The starting design is a helical minibinder of 85 residues that lays its third and fourth helices against a HicB-like antitoxin domain-containing protein from Acidobacteriota.

The target sequence, possibly one domain of that protein: MAQQYLVVYEKSVNGWGAYVPDLPGLGVVGDTLEEVQRLIRDGIELHLESLKEHGDPIPKPAAKSDYVDVDASLLA

The starting design: DEERARKALKILKKKGKEDPELKEAYDFLKDIFENGDDKMSKEEYKRMELKYTRIIFKSKVLSQEDKQIIGSVLFMAVLKVLDNQ

Folding the sequences together gives this model.
Amino acid sequence: MAQQYLVVYEKSVNGWGAYVPDLPGLGVVGDTLEEVQRLIRDGIELHLESLKEHGDPIPKPAAKSDYVDVDASLLA
Amino acid sequence: DEERARKALKILKKKGKEDPELKEAYDFLKDIFENGDDKMSKEEYKRMELKYTRIIFKSKVLSQEDKQIIGSVLFMAVLKVLDNQ
């Protein structure tokens, strides 16, 4: 019965951000990757509890990620 | 994106008249957009994003659509602050 939501981490000049594509509007910021990993987990729980309290449907995890090889010459 | 920022501020302004915590969120976000993103340290902006994210998603007066709009605008605004040097 466990579900998994995809989390996207974004490095910035002065920290990190994390957000969840299937839970629009939820995002957290922090100093390190490890911190935002913890914060986004807490944020997911908060958001899901709010949805439940309001009787709103829980979005199904649908986002996917992939890696695409590119010719290194395009990066020069 | 500018349209979503205006919508987020409009919602917060209206709901902030009856909810002091949403008024605080409104003032924070408005100040970033109107008066610049250098009024506090980067550390304080991170702390405020977490504070207002919790306030927004625990709110009993915001609809889920309102939370999505405001949450995304808040996150992106502060993430941009973190990208500035």

Binder helix 3 runs from the target's Asn14 and Asp31 to the target helix bearing Leu46, His47 and Ser50. Binder helix 4 crosses the target's strands and ends by its Ser12 to Asn14 loop. All structures and binding effects here are computed rather than measured, and may be mistaken. Each round mutates the parent, meaning the best binder so far.

Round 1 makes F75Q in helix 4, where Phe75 lies across the target's strands at Gly17 to Tyr19 and Gly27 to Val29. Is binding worse or better?

Prediction: Far worse. The variant cannot be placed on the target with confidence. A flexible, polar glutamine probably cannot cover this glycine-rich surface as a flat ring does.

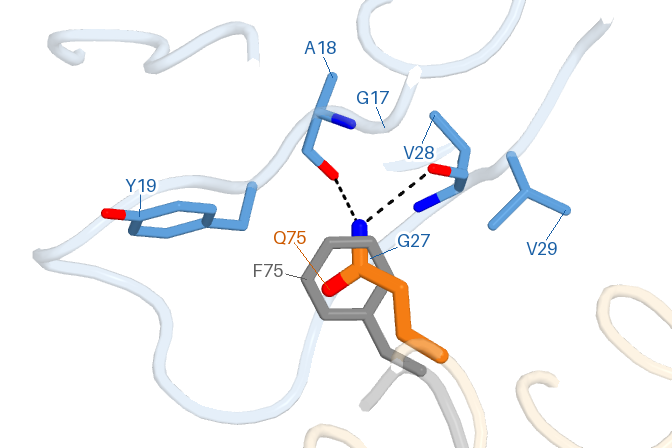
F75Q, with the old side chain gray, the new one orange, and target residues including Ala18, Tyr19 and Val29 blue. Throughout, dashed lines are the polar contacts of just the one model drawn; the text goes by what most predictions agree on, which may be fewer bonds.

Round 2 pairs K58R in helix 3 with L82A in helix 4. Lys58 rests on target Leu46, while Leu82 touches target Val29 and hydrogen-bonds through its backbone to target Asn14. How does the variant fare against the parent?

Prediction: It fares far worse, with no reliable bound arrangement. Alanine may leave too little nonpolar contact, but either mutation could be responsible.

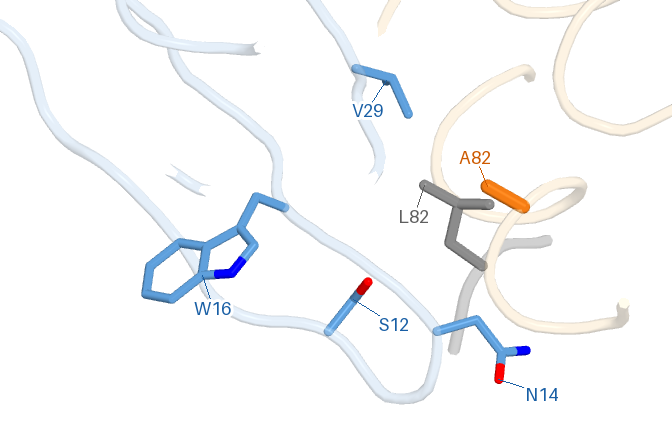
L82A beside target Ser12, Asn14, Trp16 and Val29.

Round 3 combines F57L and K67M. Phe57, in helix 3, meets target Gly25, Leu26 and His47, and both its backbone and helix 4's Lys67 hydrogen-bond to target Ser50. How would the pair change the interaction?

Prediction: It would weaken it greatly. Leu57 keeps the backbone bond and sits against target Leu46 and His47, while Met67 only grazes the target. Binder Glu49 and Leu82 also lose bonds to the target's backbone, suggesting a shift along the whole interface.

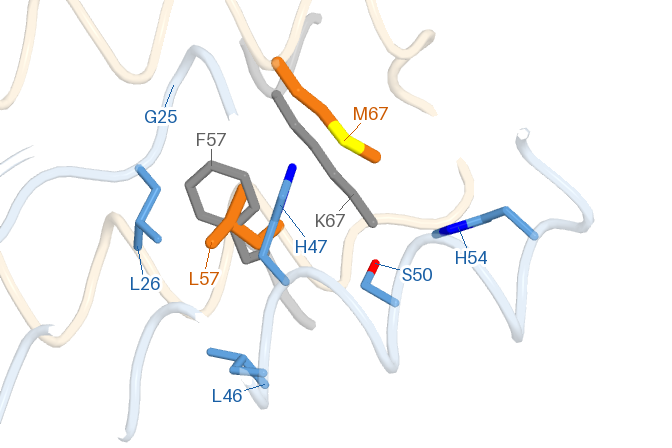
F57L and K67M among target Gly25, Leu46, His47 and Ser50.

Round 4 puts K42D and E49Y into helix 3. Lys42 touches target Asn14; Glu49 lies against target Val28 and Val29, bonding to the latter's backbone. Is binding worse or better?

Prediction: Far worse, and the binder's placement becomes uncertain. Aspartate may be repelled by target Asp31, or tyrosine may crowd the strand.

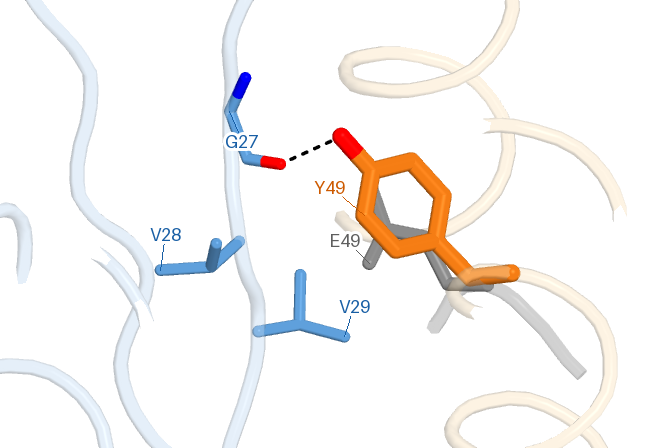
E49Y beside target Gly27, Val28 and Val29.

Round 5 tries K46S and L82G. Lys46, in helix 3, forms a salt bridge with target Asp31 and contacts the target's Asn14, Val29 and Gly30; Leu82 also meets Asn14 and Val29. How does this variant compare with the parent?

Prediction: It fares far worse. Both small replacements scarcely reach the target, and the salt bridge disappears. Lost charge pairing and lost packing may both contribute.

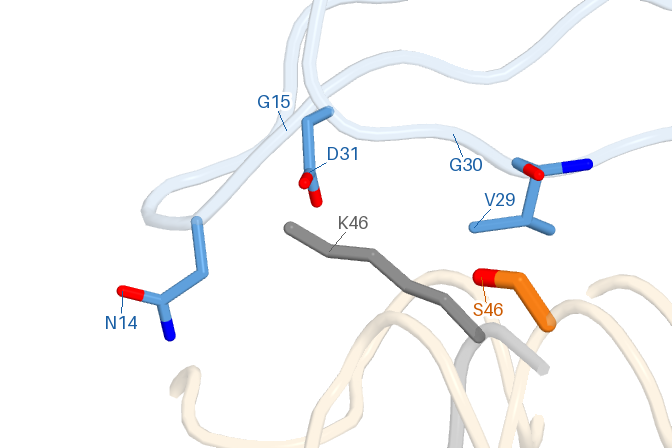
K46S near target Asn14, Val29, Gly30 and Asp31.

Round 6 makes L82I and D83Q near the end of helix 4. Leu82 lies on target Val29, and Asp83 touches target Ser12 and bonds to the backbone of target Val13. What would happen to the interaction?

Prediction: It would weaken. Ile82 and Gln83 keep the packing, but hydrogen bonds to the backbones of target Val13 and Asn14 go, which suggests a poorer fit to this loop.

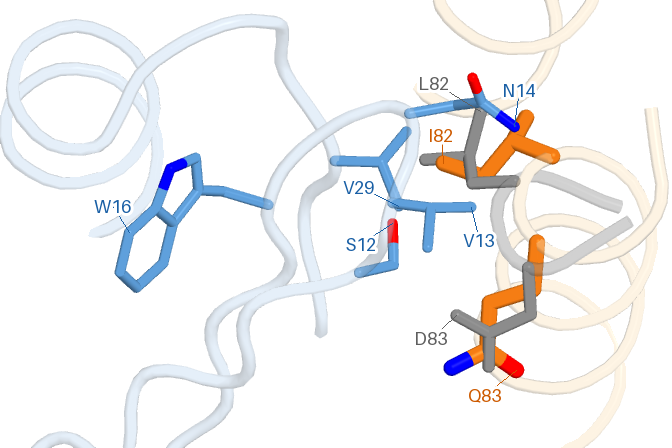
L82I and D83Q by target Ser12, Val13, Asn14 and Val29.

Round 7 exchanges basic residues in helix 3 with K42R and R54K. Lys42 contacts target Asn14, and Arg54 leans on target Leu46. Is binding worse or better?

Prediction: Better, and this becomes the parent. Arg42 bonds to the backbone of target Asn14 and forms a salt bridge with target Asp31, while Lys54 stays on Leu46. Binder Lys46 gives up its Asn14 bond and gains a salt bridge to target Glu35. Arginine's reach plausibly suits this acidic patch, though this round cannot separate the mutations.

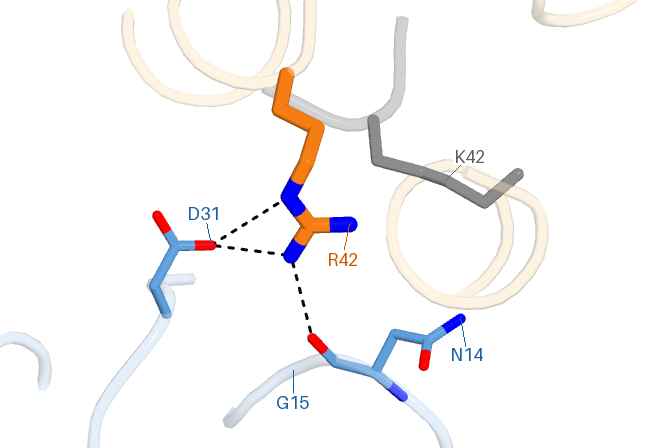
K42R with target Asn14, Gly15 and Asp31.

Round 8 joins F57L with G71Y. Phe57 sits against target Gly25, Leu26 and His47, and Gly71, in helix 4, just brushes the same Gly25. How does the variant fare against the new parent?

Prediction: It fares far worse, and no dependable complex emerges. There may be no room for tyrosine at position 71, although the leucine could also matter.

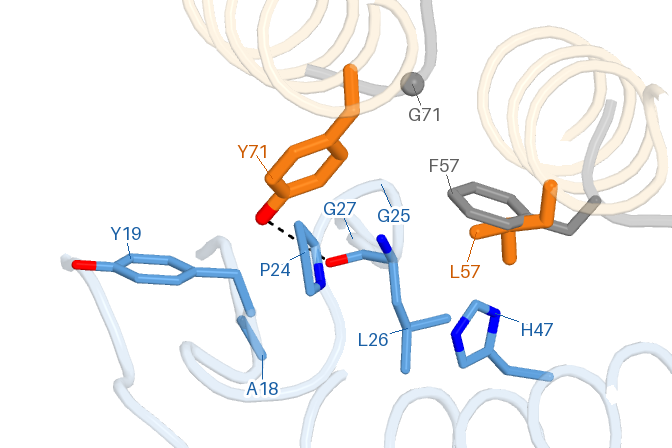
F57L and G71Y amid target Tyr19, Gly25, Leu26 and His47.

Round 9 makes F75Y, adding a hydroxyl to the ring that covers the target's strands around Ala18 and Val28. How would this change the interaction?

Prediction: It would strengthen it, and the mutation is carried forward. Tyr75 keeps the ring's packing and hydrogen-bonds to target Glu10 and the backbone of target Ala18. The likely benefit is that the hydroxyl finds polar partners without displacing the ring. Binder Arg42 also settles against target Asp31.

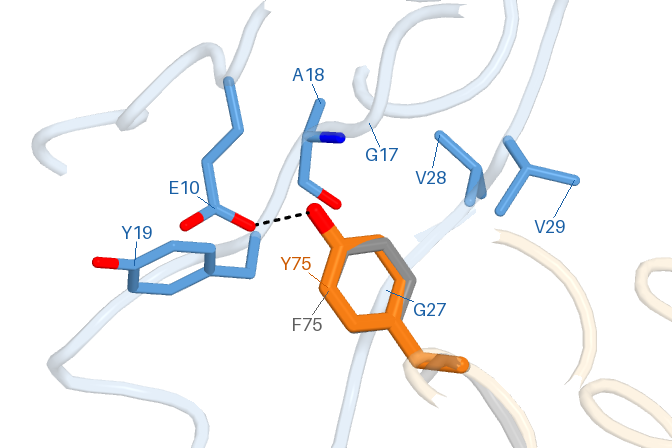
F75Y over target Glu10, Ala18, Tyr19 and Val29.

Round 10 places Q68E and L79F in helix 4. Gln68 touches target Pro24, and Leu79 nestles against target Ser12, Trp16 and Val29. Is binding worse or better?

Prediction: Worse. Glu68 still touches Pro24, and Phe79 keeps leucine's partners while adding target Glu10 and Gly17. The contacts alone do not explain the decline.

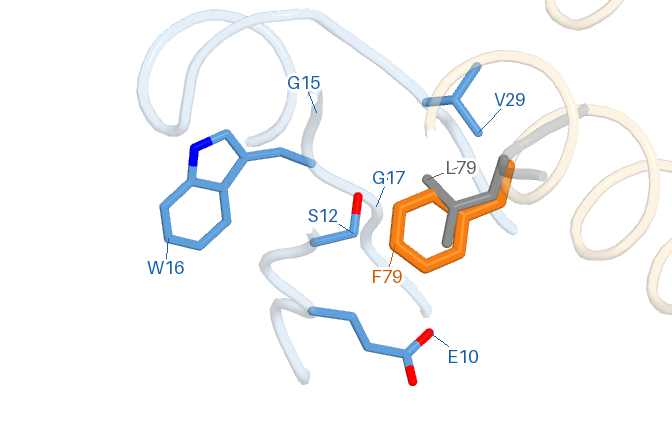
L79F near target Glu10, Ser12, Trp16 and Val29.

Round 11 couples L79F, at that same leucine by target Trp16, with F33I in helix 2, where Phe33 has no lasting target contact. How does this variant compare with the parent?

Prediction: It fares worse. Ile33 stays off the interface, Phe79 again reaches target Glu10 and Gly17, and binder Arg42 loses its packing on target Asp31. The new ring may intrude on the site that binder Tyr75 uses.

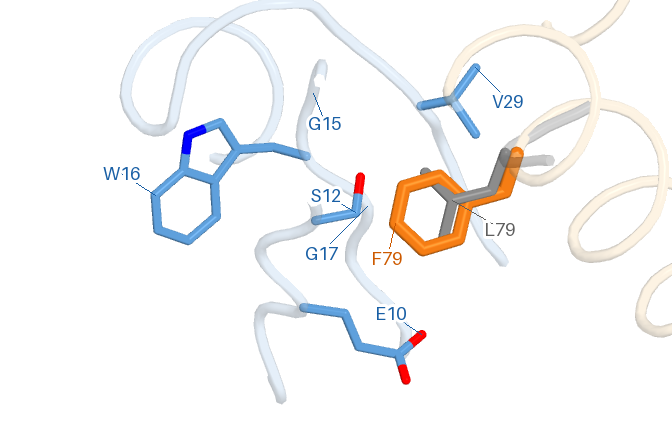
L79F with target Glu10, Trp16 and Gly17.

Round 12 makes F57I alone, replacing the ring that meets target Gly25, Leu26 and His47. What would this do to the interaction?

Prediction: It likely wouldn't change it, and the parent stays. Ile57 retains His47 and the backbone bond to target Ser50, while binder Thr53 gains a bond to the backbone of target Gly27. That may offset the lost packing, or the ring may simply be dispensable.

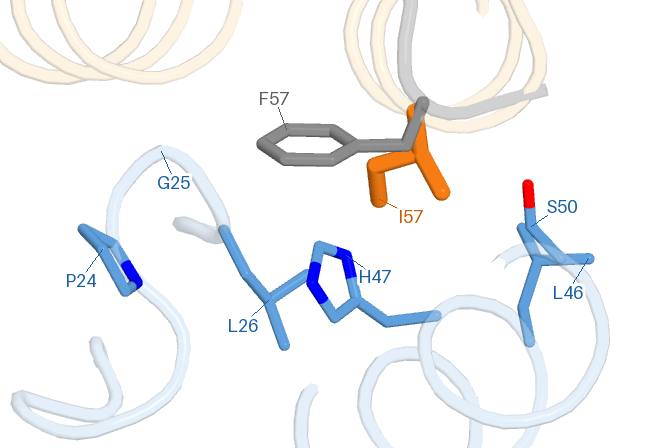
F57I among target Gly25, Leu26, His47 and Ser50.

Round 13 makes K58H near the end of helix 3, where Lys58 lies along target Leu46. Is binding worse or better?

Prediction: Worse. His58 bonds through its backbone to target His54 but leaves Leu46, and binder Arg42 packs less closely on target Asp31. Lysine's long carbon chain probably covers the leucine better than a short, polar ring can.

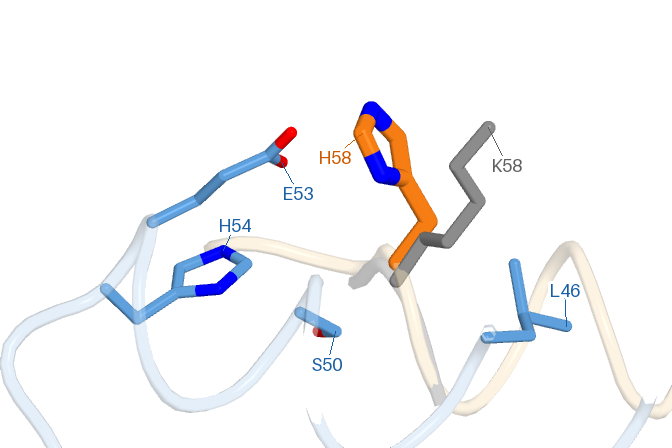
K58H beside target Leu46, Ser50 and His54.

Round 14 combines K60P and L79F. Lys60, in the loop between helices 3 and 4, rests on target His54; Leu79 contacts target Ser12, Trp16 and Val29. How does the variant fare?

Prediction: It fares worse than the parent. Pro60 hardly reaches His54, Phe79 spreads as before, and binder Asp83 loses packing on target Val13. L79F has now accompanied a decline with three different partners, which implicates it without isolating it.

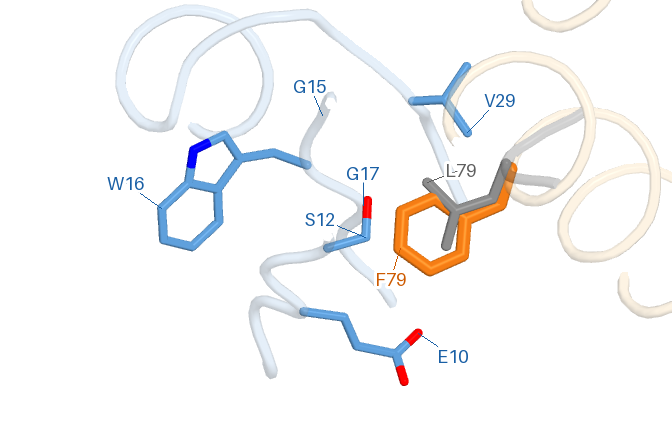
L79F against target Ser12, Trp16, Gly17 and Val29.

Round 15 introduces Q64Y and G71Q in helix 4. Gln64 hydrogen-bonds to target Asp56, and Gly71 skims target Gly25. How would they change the interaction?

Prediction: They would weaken it greatly. Tyr64 trades the hydrogen bond for contact with target Leu51. Gln71 presses on Gly25, which binder Phe57 now leaves, and binder Lys58 comes off target Leu46. The added bulk may be prying helix 3 away.

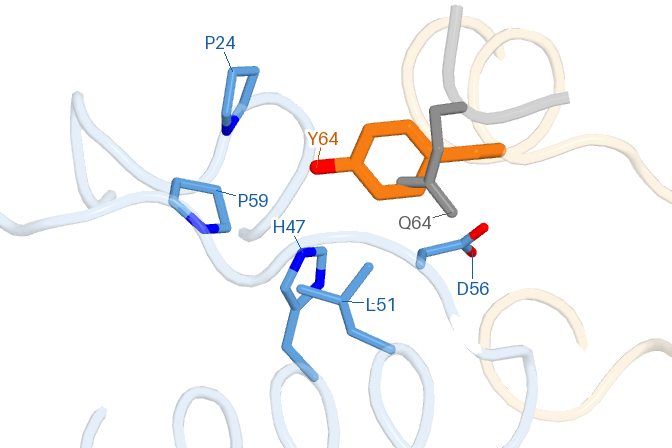
Q64Y near target Pro24, Leu51 and Asp56.

Round 16 makes the reversion R42K. Arg42 bonds to the backbone of target Asn14 and pairs with target Asp31. Is binding worse or better?

Prediction: Far worse. Lys42 touches Asn14 but makes neither the hydrogen bond nor the salt bridge. This single mutation isolates position 42: positive charge alone seems insufficient, and arginine's longer, forked side chain probably serves both partners at once.

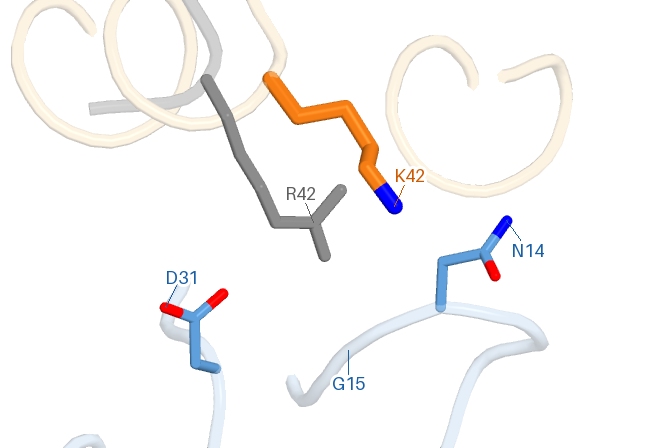
R42K with target Asn14, Gly15 and Asp31.

Round 17 pairs E49A with F57Q. Glu49 now rests only on target Val29, and Phe57 on target Gly25, Leu26 and His47. How does the variant compare with the parent?

Prediction: It fares about equally and is not kept. Ala49 nearly loses Val29, while Gln57 touches target Leu46, bonds to the backbone of target Gly43 and keeps its own backbone bond to target Ser50. New contacts, including binder Val78 on Val29, may balance the losses.

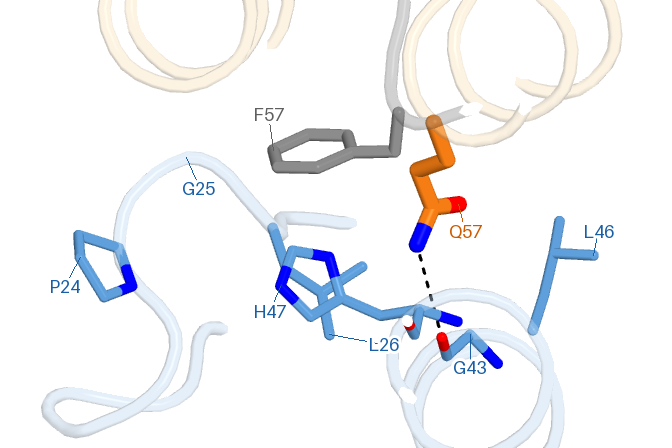
F57Q among target Leu26, Gly43, Leu46 and His47.

Round 18 makes K46R and D83A. Lys46 forms salt bridges with target Asp31 and Glu35, and Asp83 hydrogen-bonds along the target's Ser12 to Asn14 loop. What would happen to the interaction?

Prediction: It would weaken greatly, leaving no trustworthy placement. Alanine cannot make aspartate's side-chain bonds, a plausible cause, but arginine may also fit poorly at position 46.

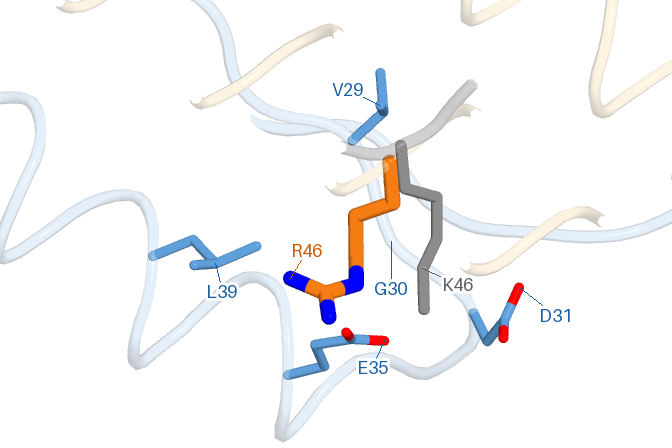
K46R near target Gly30, Asp31 and Glu35.

Round 19 makes D66E in helix 4, where Asp66 has no consistent contact with the target. Is binding worse or better?

Prediction: Neither; it is about unchanged, and the parent stays. Glu66 also remains off the interface, so lengthening the side chain at the same charge presumably matters little.

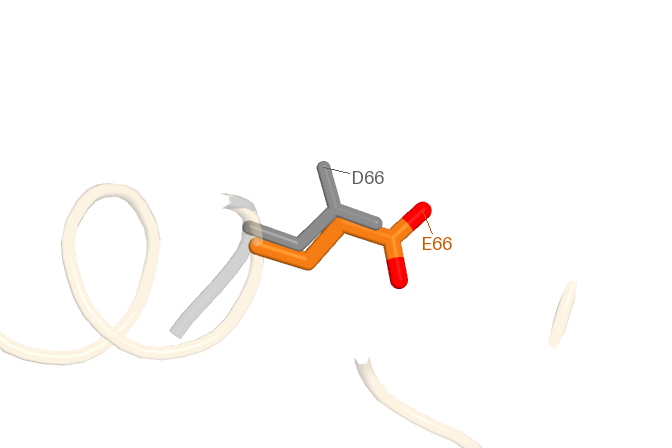
D66E, with no target residue near enough to be drawn.

The best design overall comes from round 9. It carries K42R, R54K and F75Y, is predicted to be far better than the start, and has a confidently modelled interface.

Its sequence: DEERARKALKILKKKGKEDPELKEAYDFLKDIFENGDDKMSREEYKRMELKYTKIIFKSKVLSQEDKQIIGSVLYMAVLKVLDNQ

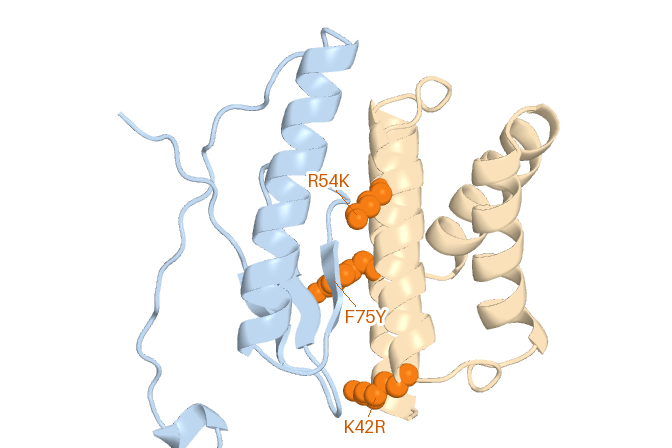
The whole final complex, with the target pale blue, the binder pale orange and the side chains changed by K42R, R54K and F75Y as orange spheres.

Against this target, the predictions most clearly favor two binder residues. Position 75 calls for an aromatic ring across the target's strands, preferably tyrosine, whose hydroxyl can reach target Glu10 and the Ala18 backbone. Position 42 calls for arginine, linking target Asn14 and Asp31. Lysine is also favored over histidine at 58, against target Leu46.

Paired mutations give less certain support for keeping binder Lys46 by the target's acidic patch, Asp83 bonded to its Ser12 to Asn14 loop, and Leu79 and Leu82 on its Val29. Binder position 57 looks more permissive, accepting isoleucine or, alongside E49A, glutamine, although both pairs containing leucine there fare far worse. The predictions favor avoiding bulk at 71, phenylalanine at 79, small residues at 82, and any replacement that gives up the ring at 75 or the arginine at 42.